# Redesigning a nanobody against a protein tyrosine phosphatase

Target, a protein tyrosine phosphatase or one domain of it: MSLDRIDIEGTFNFRDIGGSPPSAGDTTVGYGKVFRSDGIAQLTDRSRADIRALGIRTVVDLRDVGERSKLPDALDGLDVEHIELPIFDDHFFPAKQLSREEMKKAAEATGVDLSDRSLSKIYDLMINHFGSRLAKAVDVAAQSCEGGVVFHCSAGKDRTGVVAAFIQTLLGVGRHEILEEYAITSQHLSEGFLENIVRNFADAGISGNLAETATAAPPELMAKILDSIEGKHGENGVEADLLEHGMDPESPEKLRRQLLAPVNREESVQG

Starting nanobody, numbered sequentially along the chain: EVQLVESGGGVVQPGGSLRLSCVASRIDFRRRYLAWYRQTPGNQRDWLATIKPDGNQNYADSVKGRFTVSRDNAKNTVYLQMNSLRPEDTALYYCRDLNRNYWGQGTLVTVSS

Structure prediction before any mutation:
């Protein structure tokens, strides 16, 4: 049973990525540094207070301008830094499902084929066309994790999941643990997320066919992406790929320094 | 069924100390954010302190330096050591599992002037 979710009112996929051990040792990924979430447009006064209680100082919104304008983050009165860092180009996710002709025009304008909206194709676009934005997200994590940082997109699944997987890779987390952490999202989104989208975003035209894509986090997909990057760069391929895409060379060391903690081997401390 | 059971409340004079305990059952305690809150009549519950699974802590400004949160994972217990107590610390004190939003029923602390 996954117990990683933090029950923040108005979210479905809020969690800490801490607790995973690196493959080589006596360390673990520290808690309270890097969090991930679905959209936070529905935060309540209680959930904003809970975000403060978690010690989070920075919120990174990975959504495009269209998504942000429609569903702004509900951070009123919360003393956090809000960083807008879109992974895709502006208006990449339109409010309504595009017609075939609209998709064709968008492909001509961007040079990116939008007619294939399969989950595998979206991930290929992220790593092959938007690698510099993924690298920037990792840099922001390195800059902000001391004070606690949360990354989110709309479902907290794809853009957020890739960023989380890259951070975990730089921390030396084993492949098995990375895939397990990624796949937790399917369970978190299986109850209530789609109903909430339909209830609150009926005008967006979300259909049942898109619902499975909206919630699926198949570990095979993340494995394929990581294998593809390693096939290009060999061992340590994610770090090499991020450096090629402009990651600050200091970011991996800063992440390791800030997030790696000794494994606590003592069972009892105060009694 | 999940239970969080607070204890250790009581009456204490200003400047005194108390240690509250919260014993959790049927949760994966080692992976939980545990927190303490307090409530005075007619007011919302105020956050006081959080302890993370790895033992890192954060505190509300109103109690920093006077209160210390700790955990004993072997006993599934979270503690709140309260020192230099003041009459305004009089409240019902709750522990909470932040991951699942489970609450205890509270323990009363009275600081008599």
């Amino acid at each position: 049973m996954s117990l990683d979710r933090i029950d923040i009112e108005g979210t479905f996929n809020f969690r800490d990525i801490g607790g995973s051990p690196p493959s080589a040792g006596d360390t673990t990924v520290g808690y309270g540094k890097v969090f991930r979430s679905d959209g936070i447009a529905q935060l309540t006064d209680r959930s904003r207070a809970d975000i403060r209680a978690l010690g989070i100082r920075t919120v990174v919104d990975l959504r495009d301008v269209g998504e942000r304008s429609k569903l702004p983050d509900a951070l009123d009165g919360l003393d956090v830094e809000h960083i807008e860092l879109p992974i895709f180009d502006d208006h990449f996710f339109p409010a309504k499902q595009l017609s075939r002709e609209e998709m064709k025009k968008a492909a001509e304008a961007t040079g990116v084929d939008l007619s294939d909206r399969s989950l595998s194709k979206i991930y290929d676009l992220m790593i092959n066309h938007f690698g510099s934005r993924l690298a920037k997200a990792v840099d922001v994590a390195a800059q902000s994790c001391e004070g606690g940082v949360v990354f989110h997109c709309s479902a907290g699944k794809d853009r957020t999941g890739v960023v989380a997987a890259f951070i975990q890779t730089l921390l030396g987390v084993g492949r098995h643990e990375i895939l397990e952490e990624y796949a937790i999202t399917s369970q978190h989104l299986s109850e209530g997320f789609l109903e909430n989208i339909v209830r609150n975003f009926a005008d967006a035209g979300i259909s049942g066919n898109l619902a499975e894509t909206a919630t699926a986090a198949p570990p095979e997909l993340m494995a394929k992406i990581l294998d593809s990057i390693e096939g290009k760069h060999g061992e340590n391929g994610v770090e090499a790929d991020l450096l090629e895409h402009g990651m600050d060379p200091e970011s991996p060391e800063k992440l390791r320094r800030q997030l790696l903690a000794p494994v606590n081997r003592e069972e009892s401390v105060q009694g | 069924e999940v239970q969080l059971v607070e204890s250790g409340g009581g009456v204490v004079q200003p400047g005194g100390s108390l240690r509250l305990s919260c014993v959790a059952s049927r949760i994966d305690f080692r992976r939980r954010y545990l927190a303490w809150y307090r409530q005075t009549p007619g007011n919302q519950r105020d956050w006081l302190a959080t302890i993370k699974p790895d033992g890192n802590q954060n505190y509300a400004d109103s109690v920093k330096g006077r209160f210390t949160v700790s955990r004993d994972n072997a006993k599934n217990t979270v503690y709140l050591q309260m020192n230099s107590l003041r009459p305004e610390d009089t409240a019902l004190y709750y522990c909470r599992d932040l991951n699942r939003n489970y609450w205890g029923q509270g323990t009363l602390v009275t600081v008599s002037s």

Every structure and binding effect described here is a computational prediction, not a measurement.

## CDR1 and CDR2 around target Tyr31

The starting nanobody is the current lead. Its Arg31, in CDR1, grazes target Tyr31, and its Pro53, in CDR2, packs against that same residue. What happens with p.Arg31Val and p.Pro53Ile together?

Prediction: The mutant is far less likely to bind, by the model, and finds no reliable pose. Either substitution could be responsible.

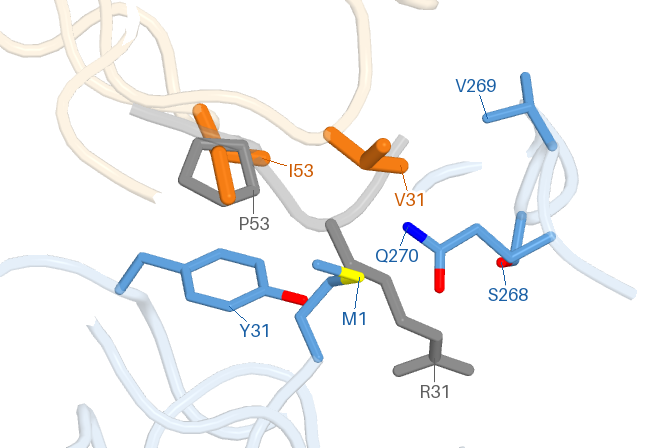
Close-up of p.Arg31Val and p.Pro53Ile with target Met1, Tyr31 and Val269, showing old side chains in gray, new ones in orange and target residues in blue. In every panel, a dashed line is a polar contact in that particular model; only those that persist from model to model count as bonds in the text.

What if p.Pro53Tyr alone puts an aromatic ring where the proline meets target Tyr31?

Prediction: This is expected to destabilize the complex greatly, again leaving no dependable pose. Proline's compact ring may shape CDR2 to fit the target in a way tyrosine cannot.

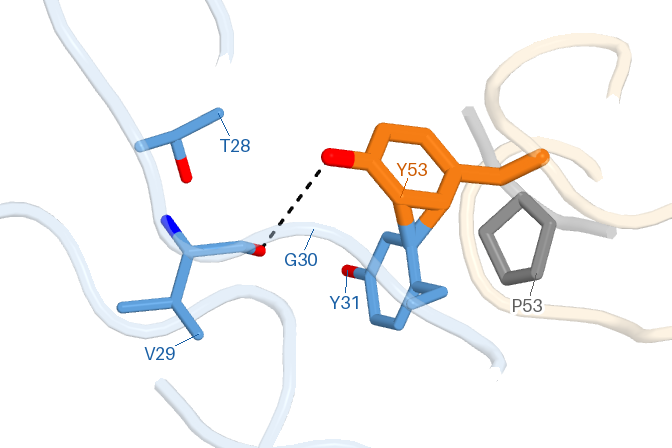
Close-up of p.Pro53Tyr with target Thr28, Val29, Gly30 and Tyr31.

## CDR3 and the flanks of CDR2

Nanobody Arg100, in CDR3, lightly touches target Arg5 and Asp7. How does p.Arg100Ser fare?

Prediction: The substitution is predicted to be deleterious. Serine only brushes target Asp7. Hydrogen bonds form from nanobody Tyr37 to target Asp50 and from nanobody Leu98 to target Asp7, but those from nanobody Asp54 to target Tyr31 and nanobody Asn99 to target Asp7 disappear. A positive charge may suit this acidic stretch of the target.

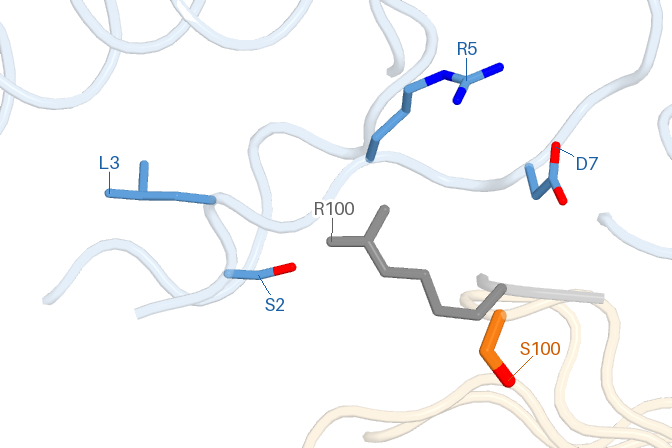
Close-up of p.Arg100Ser with target Arg5 and Asp7.

In CDR2, nanobody Thr50 and Asn58 both hydrogen-bond to the backbone of target Ala53. What follows from p.Thr50Val with p.Asn58Val?

Prediction: The model makes binding much less likely. Both valines merely graze target Ala53, and the one at 58 also skims target Gly55. Valine cannot make the side-chain hydrogen bonds and may be too short to compensate by packing, though the two effects cannot be separated.

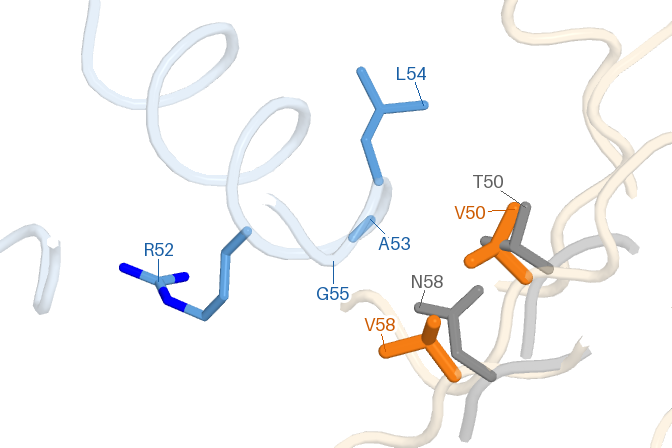
Close-up of p.Thr50Val and p.Asn58Val with target Ala53, Leu54 and Gly55.

Nanobody Leu98, in CDR3, sits loosely by target Ile6, Asp7, Asp50 and Leu54, while nanobody Asn101 just reaches target Asp7 and Arg46. What do p.Leu98Gln and p.Asn101His do?

Prediction: The pair is predicted to be strongly deleterious, and no trustworthy pose emerges. A polar glutamine may be unwelcome among partly hydrophobic neighbors, but the histidine could also be at fault.

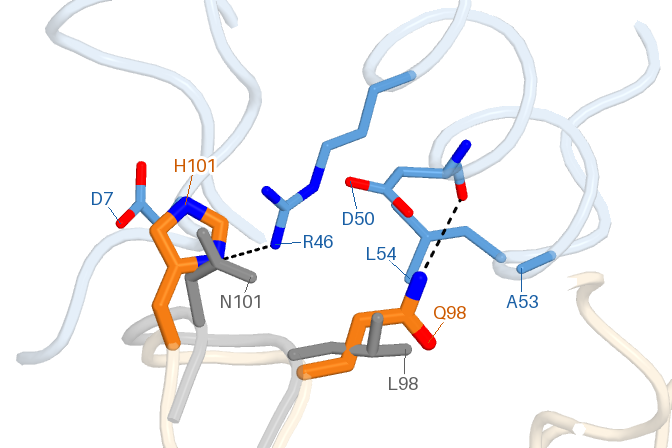
Close-up of p.Leu98Gln and p.Asn101His with target Asp7, Arg46, Asp50 and Leu54.

What about changing only that asparagine near target Asp7 and Arg46, with p.Asn101Pro?

Prediction: The modelled complex is destabilized. Yet proline packs on target Asp7, nanobody Trp47 packs on target Arg52, and nanobody Tyr37 and Leu98 gain hydrogen bonds to target Asp50 and Asp7, respectively. The contacts do not explain the loss; proline might strain the CDR3 backbone.

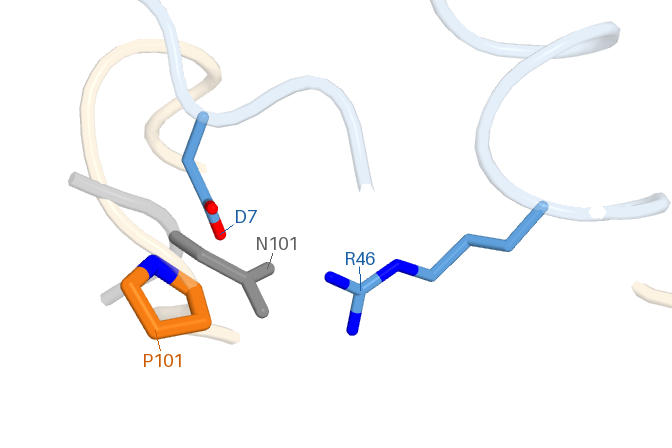
Close-up of p.Asn101Pro with target Asp7 and Arg46.

## Nanobody Tyr33 and the neighboring loops

Nanobody Tyr33, in CDR1, packs on target Ile6, Phe35 and Leu54, and hydrogen-bonds to target Asp16 and the backbone of target Gly32. What if p.Tyr33Arg is combined with p.Asn58Val, which replaces the asparagine bonded to target Ala53?

Prediction: Binding becomes far less likely in the model, which settles on no clear pose. Arginine plausibly fits poorly among hydrophobic side chains, but the valine may share the blame.

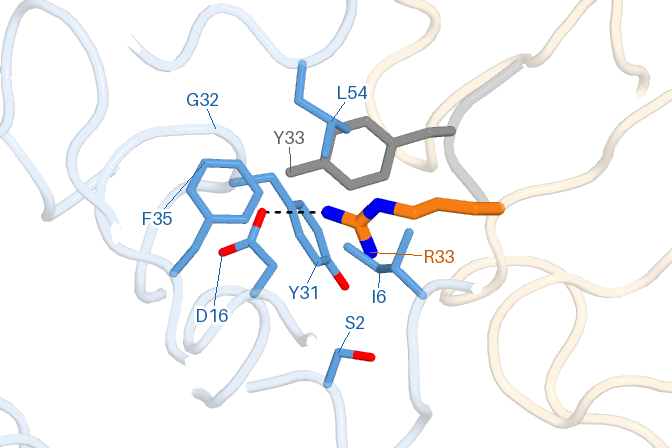
Close-up of p.Tyr33Arg with target Ile6, Asp16, Gly32, Phe35 and Leu54.

Nanobody Pro53 rests on target Tyr31, and nanobody Asn99, in CDR3, shares a backbone hydrogen bond with target Asp7. How do p.Pro53Glu and p.Asn99Lys affect the complex?

Prediction: They are predicted to destabilize it severely. Glutamate still packs on target Tyr31. Lysine keeps the backbone bond, hydrogen-bonds to target Ser2 and packs on target Ile6. Despite further gains elsewhere, nanobody Asp54 loses both its hydrogen bond and its packing with target Tyr31. Removing the proline may have disturbed CDR2, though the lysine is not tested alone.

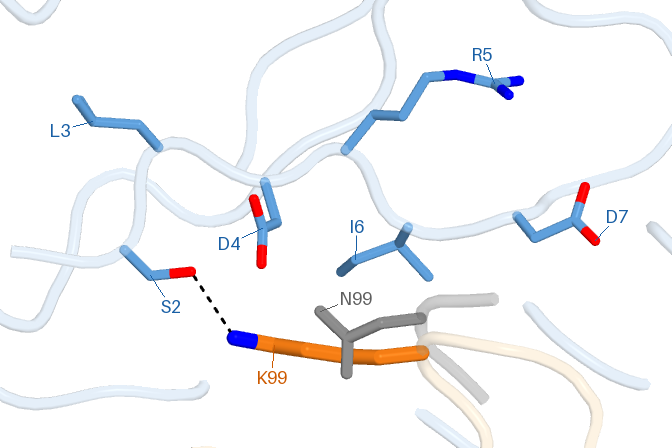
Close-up of p.Asn99Lys with target Ser2, Ile6 and Asp7.

Nanobody Asp54, in CDR2, packs on target Tyr31 and hydrogen-bonds to its backbone. What results from p.Asp54Ile plus p.Leu98His, at the leucine lying loosely by target Asp50 and Leu54?

Prediction: A strongly deleterious effect is computed, with no credible pose. Isoleucine cannot make aspartate's hydrogen bond, and histidine adds polarity near target Leu54. Either might matter.

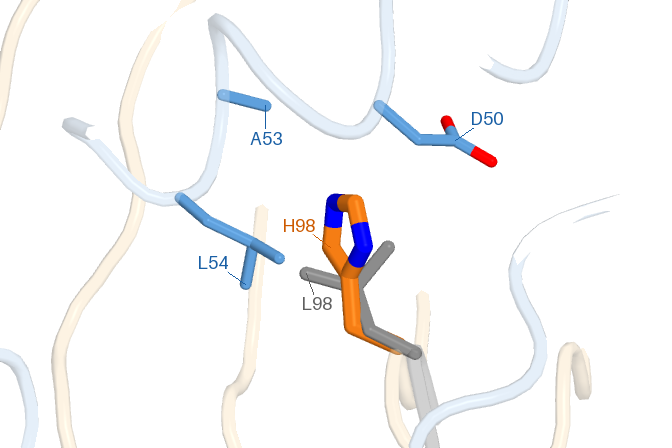
Close-up of p.Leu98His with target Asp50, Ala53 and Leu54.

Nanobody Tyr33 combines packing on target Ile6, Phe35 and Leu54 with polar bonds to target Asp16 and Gly32. What does another aromatic residue, p.Tyr33Trp, do there?

Prediction: This mutant is much less likely to bind, by the model, and has no convincing placement. Tryptophan is bulkier and lacks the hydroxyl, suggesting that the site selects for tyrosine's shape and polar tip.

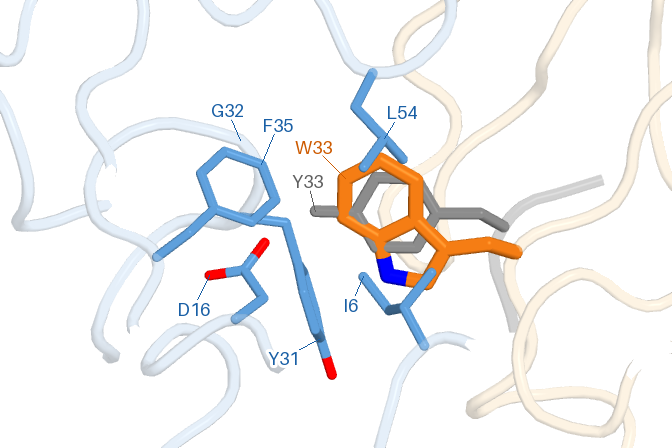
Close-up of p.Tyr33Trp with target Ile6, Asp16, Gly32, Phe35 and Leu54.

How does p.Asp54Ile behave by itself, replacing the aspartate that packs on and bonds to target Tyr31?

Prediction: It is enough to destabilize the predicted complex greatly. Isoleucine keeps the packing but not the hydrogen bond. Nanobody Lys52 gains a bond to the backbone of target Leu54 and nanobody Arg100 packs on target Asp4, without making up the loss. Aspartate's small polar side chain probably helps anchor CDR2.

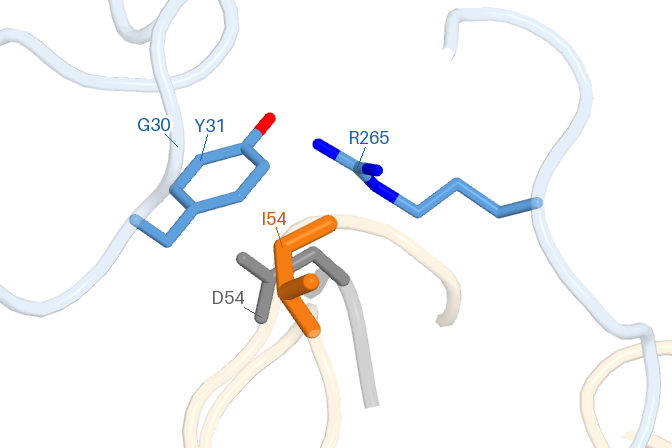
Close-up of p.Asp54Ile with target Gly30, Tyr31 and Arg265.

## The loops facing target Tyr31, Ala53 and Leu54

Nanobody Arg30, in CDR1, skims target Glu267, and nanobody Thr50 bonds to the backbone of target Ala53. What is the effect of p.Arg30Met with p.Thr50Ile?

Prediction: The pair is predicted to be neutral, so the current lead stays. Methionine grazes target Asn264, and isoleucine packs on target Ala53, perhaps offsetting the lost bond. Elsewhere, nanobody Tyr37, Lys52 and Leu98 gain hydrogen bonds, while nanobody Tyr33 stops packing on target Phe35.

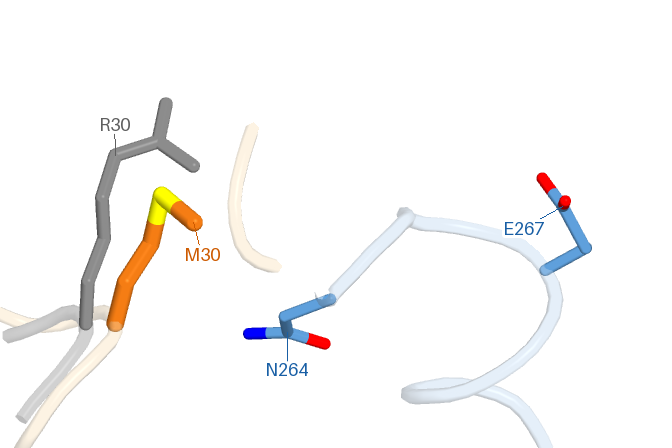
Close-up of p.Arg30Met with target Asn264 and Glu267.

Nanobody Lys52, in CDR2, packs against target Gly32. What does p.Lys52Met bring?

Prediction: The substitution is predicted to stabilize the complex greatly, and this mutant becomes the current lead. Methionine packs on target Tyr31 and Leu54, and nanobody Asn56 gains a hydrogen bond to the backbone of target Tyr31. Nanobody Tyr33 gives up its bond to target Gly32 and its packing on target Phe35. An uncharged side chain probably suits this hydrophobic spot better, avoiding the cost of burying lysine's charge.

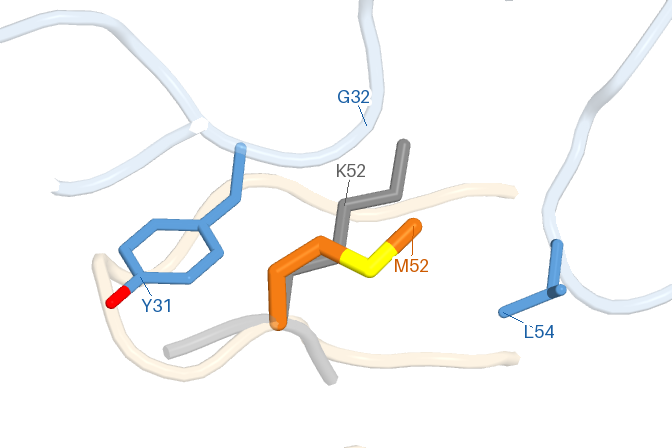
Close-up of p.Lys52Met with target Tyr31, Gly32 and Leu54.

In the current lead, nanobody Arg30 still skims target Glu267 and nanobody Asp54 still packs on and bonds to target Tyr31. What comes of p.Arg30Gly and p.Asp54Tyr?

Prediction: The combination is expected to be highly deleterious. Glycine makes no lasting contact, and tyrosine packs on target Thr28 and Tyr31 without the hydrogen bond. This echoes p.Asp54Ile, although the glycine may contribute.

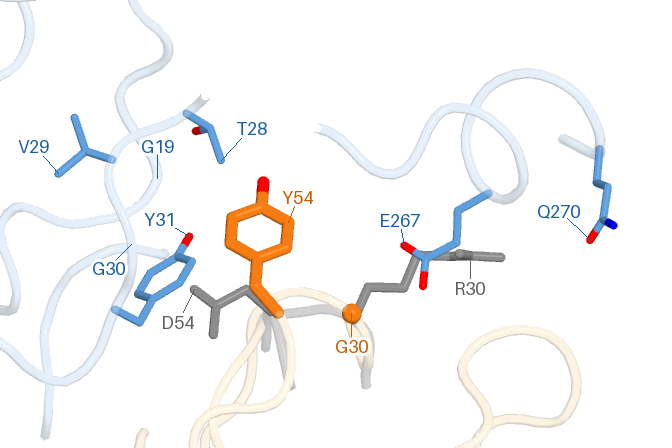
Close-up of p.Arg30Gly and p.Asp54Tyr with target Thr28, Tyr31 and Glu267.

Nanobody Met52 lies against target Tyr31 and Leu54, while nanobody Gly55, also in CDR2, has no persistent target contact. What about p.Met52Phe with p.Gly55Thr?

Prediction: Modelled binding is essentially unchanged, and the current lead is kept. Phenylalanine packs on target Tyr31, Gly32 and Leu54, threonine makes no steady contact, and nanobody Leu98 now packs on target Ala53. Position 52 seems to accept more than one hydrophobic shape.

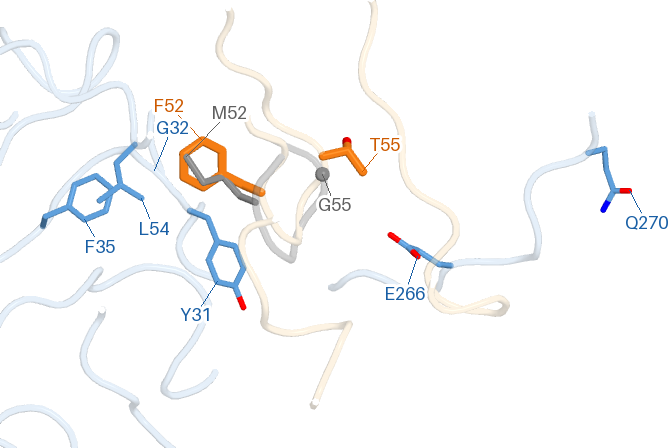
Close-up of p.Met52Phe and p.Gly55Thr with target Tyr31, Gly32 and Leu54.

Nanobody Gly55 stays clear of the target, and nanobody Leu98 only brushes target Ile6, Asp50, Ala53 and Leu54. How do p.Gly55Ser and p.Leu98Met fare?

Prediction: Together they are predicted to be beneficial, and both join Met52 in the current lead. Serine makes no stable contact. The new methionine packs on target Asp50 and Leu54 and shares a backbone hydrogen bond with target Asp7. Nanobody Asn101 now packs on target Asp7, and nanobody Asn99 replaces Arg100 in bonding to the backbone of target Arg5. Flexible methionine may fill the space better, but serine could also help by shaping CDR2.

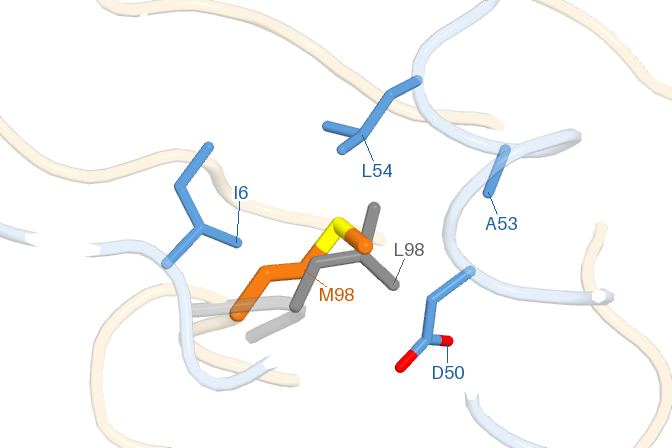
Close-up of p.Leu98Met with target Ile6, Asp50, Ala53 and Leu54.

Nanobody Arg31 now hydrogen-bonds to the backbone of target Met1, and nanobody Asn58 to the backbone of target Ala53 and Leu54. What happens with p.Arg31Tyr and p.Asn58Leu?

Prediction: The mutant is about as likely to bind, by the model, and is not carried forward. Tyrosine packs on target Met1 and Ser2, and leucine on target Leu54, which nanobody Met52 no longer packs against. The new packing may roughly balance the lost hydrogen bonds.

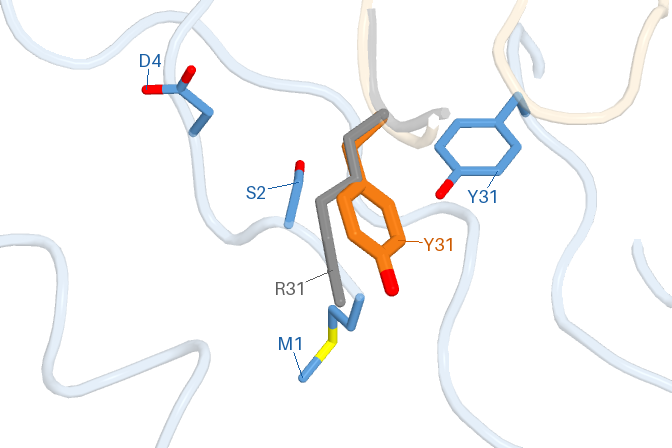
Close-up of p.Arg31Tyr with target Met1, Ser2, Asp4 and Tyr31.

## The interface as a whole

The best design carries p.Lys52Met, p.Gly55Ser and p.Leu98Met. Its interface is modelled with confidence, and it is predicted to be far more likely to bind than the starting nanobody.

Final nanobody: EVQLVESGGGVVQPGGSLRLSCVASRIDFRRRYLAWYRQTPGNQRDWLATIMPDSNQNYADSVKGRFTVSRDNAKNTVYLQMNSLRPEDTALYYCRDMNRNYWGQGTLVTVSS

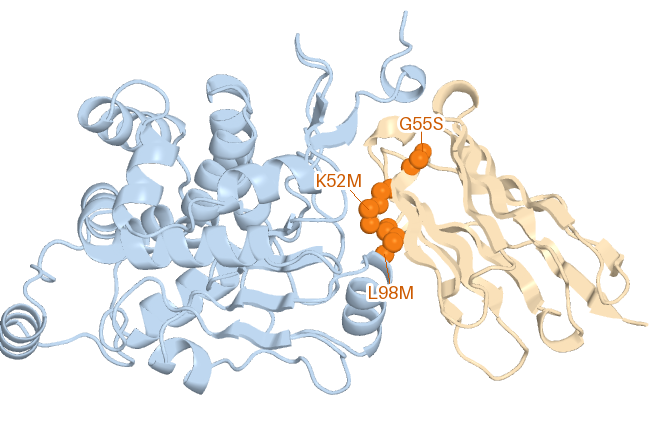
The whole final complex, with the target in pale blue, the nanobody in pale orange and side chains that differ from the start as orange spheres.

The predictions favor a hydrophobic side chain at nanobody position 52, against target Tyr31 and Leu54, where methionine gives the clearest gain. They also favor keeping nanobody Tyr33, which packs on target Ile6, Tyr31 and Leu54 and bonds to target Asp16, along with nanobody Pro53 and Asp54 against target Tyr31.

In CDR3, the favored design has Met98 packing on target Asp50 and Leu54, a gain seen only together with nanobody Ser55. The backbones of nanobody Met98 and Asn99 bond to target Asp7. Positive charges meet the target's acidic residues: nanobody Arg96 forms a salt bridge with target Asp50, and nanobody Arg32 and Arg100 do so with target Asp4. Nanobody positions 50 and 58 appear to accept either hydrogen bonding to the target backbone around Ala53 or enough hydrophobic bulk to pack there.

The predictions argue against replacing nanobody Tyr33, Pro53 or Asp54, shortening nanobody Arg100 to serine, or placing proline at 101. Less certainly, since the evidence comes from paired substitutions, they disfavor polar residues at nanobody position 98 and valines at 50 and 58.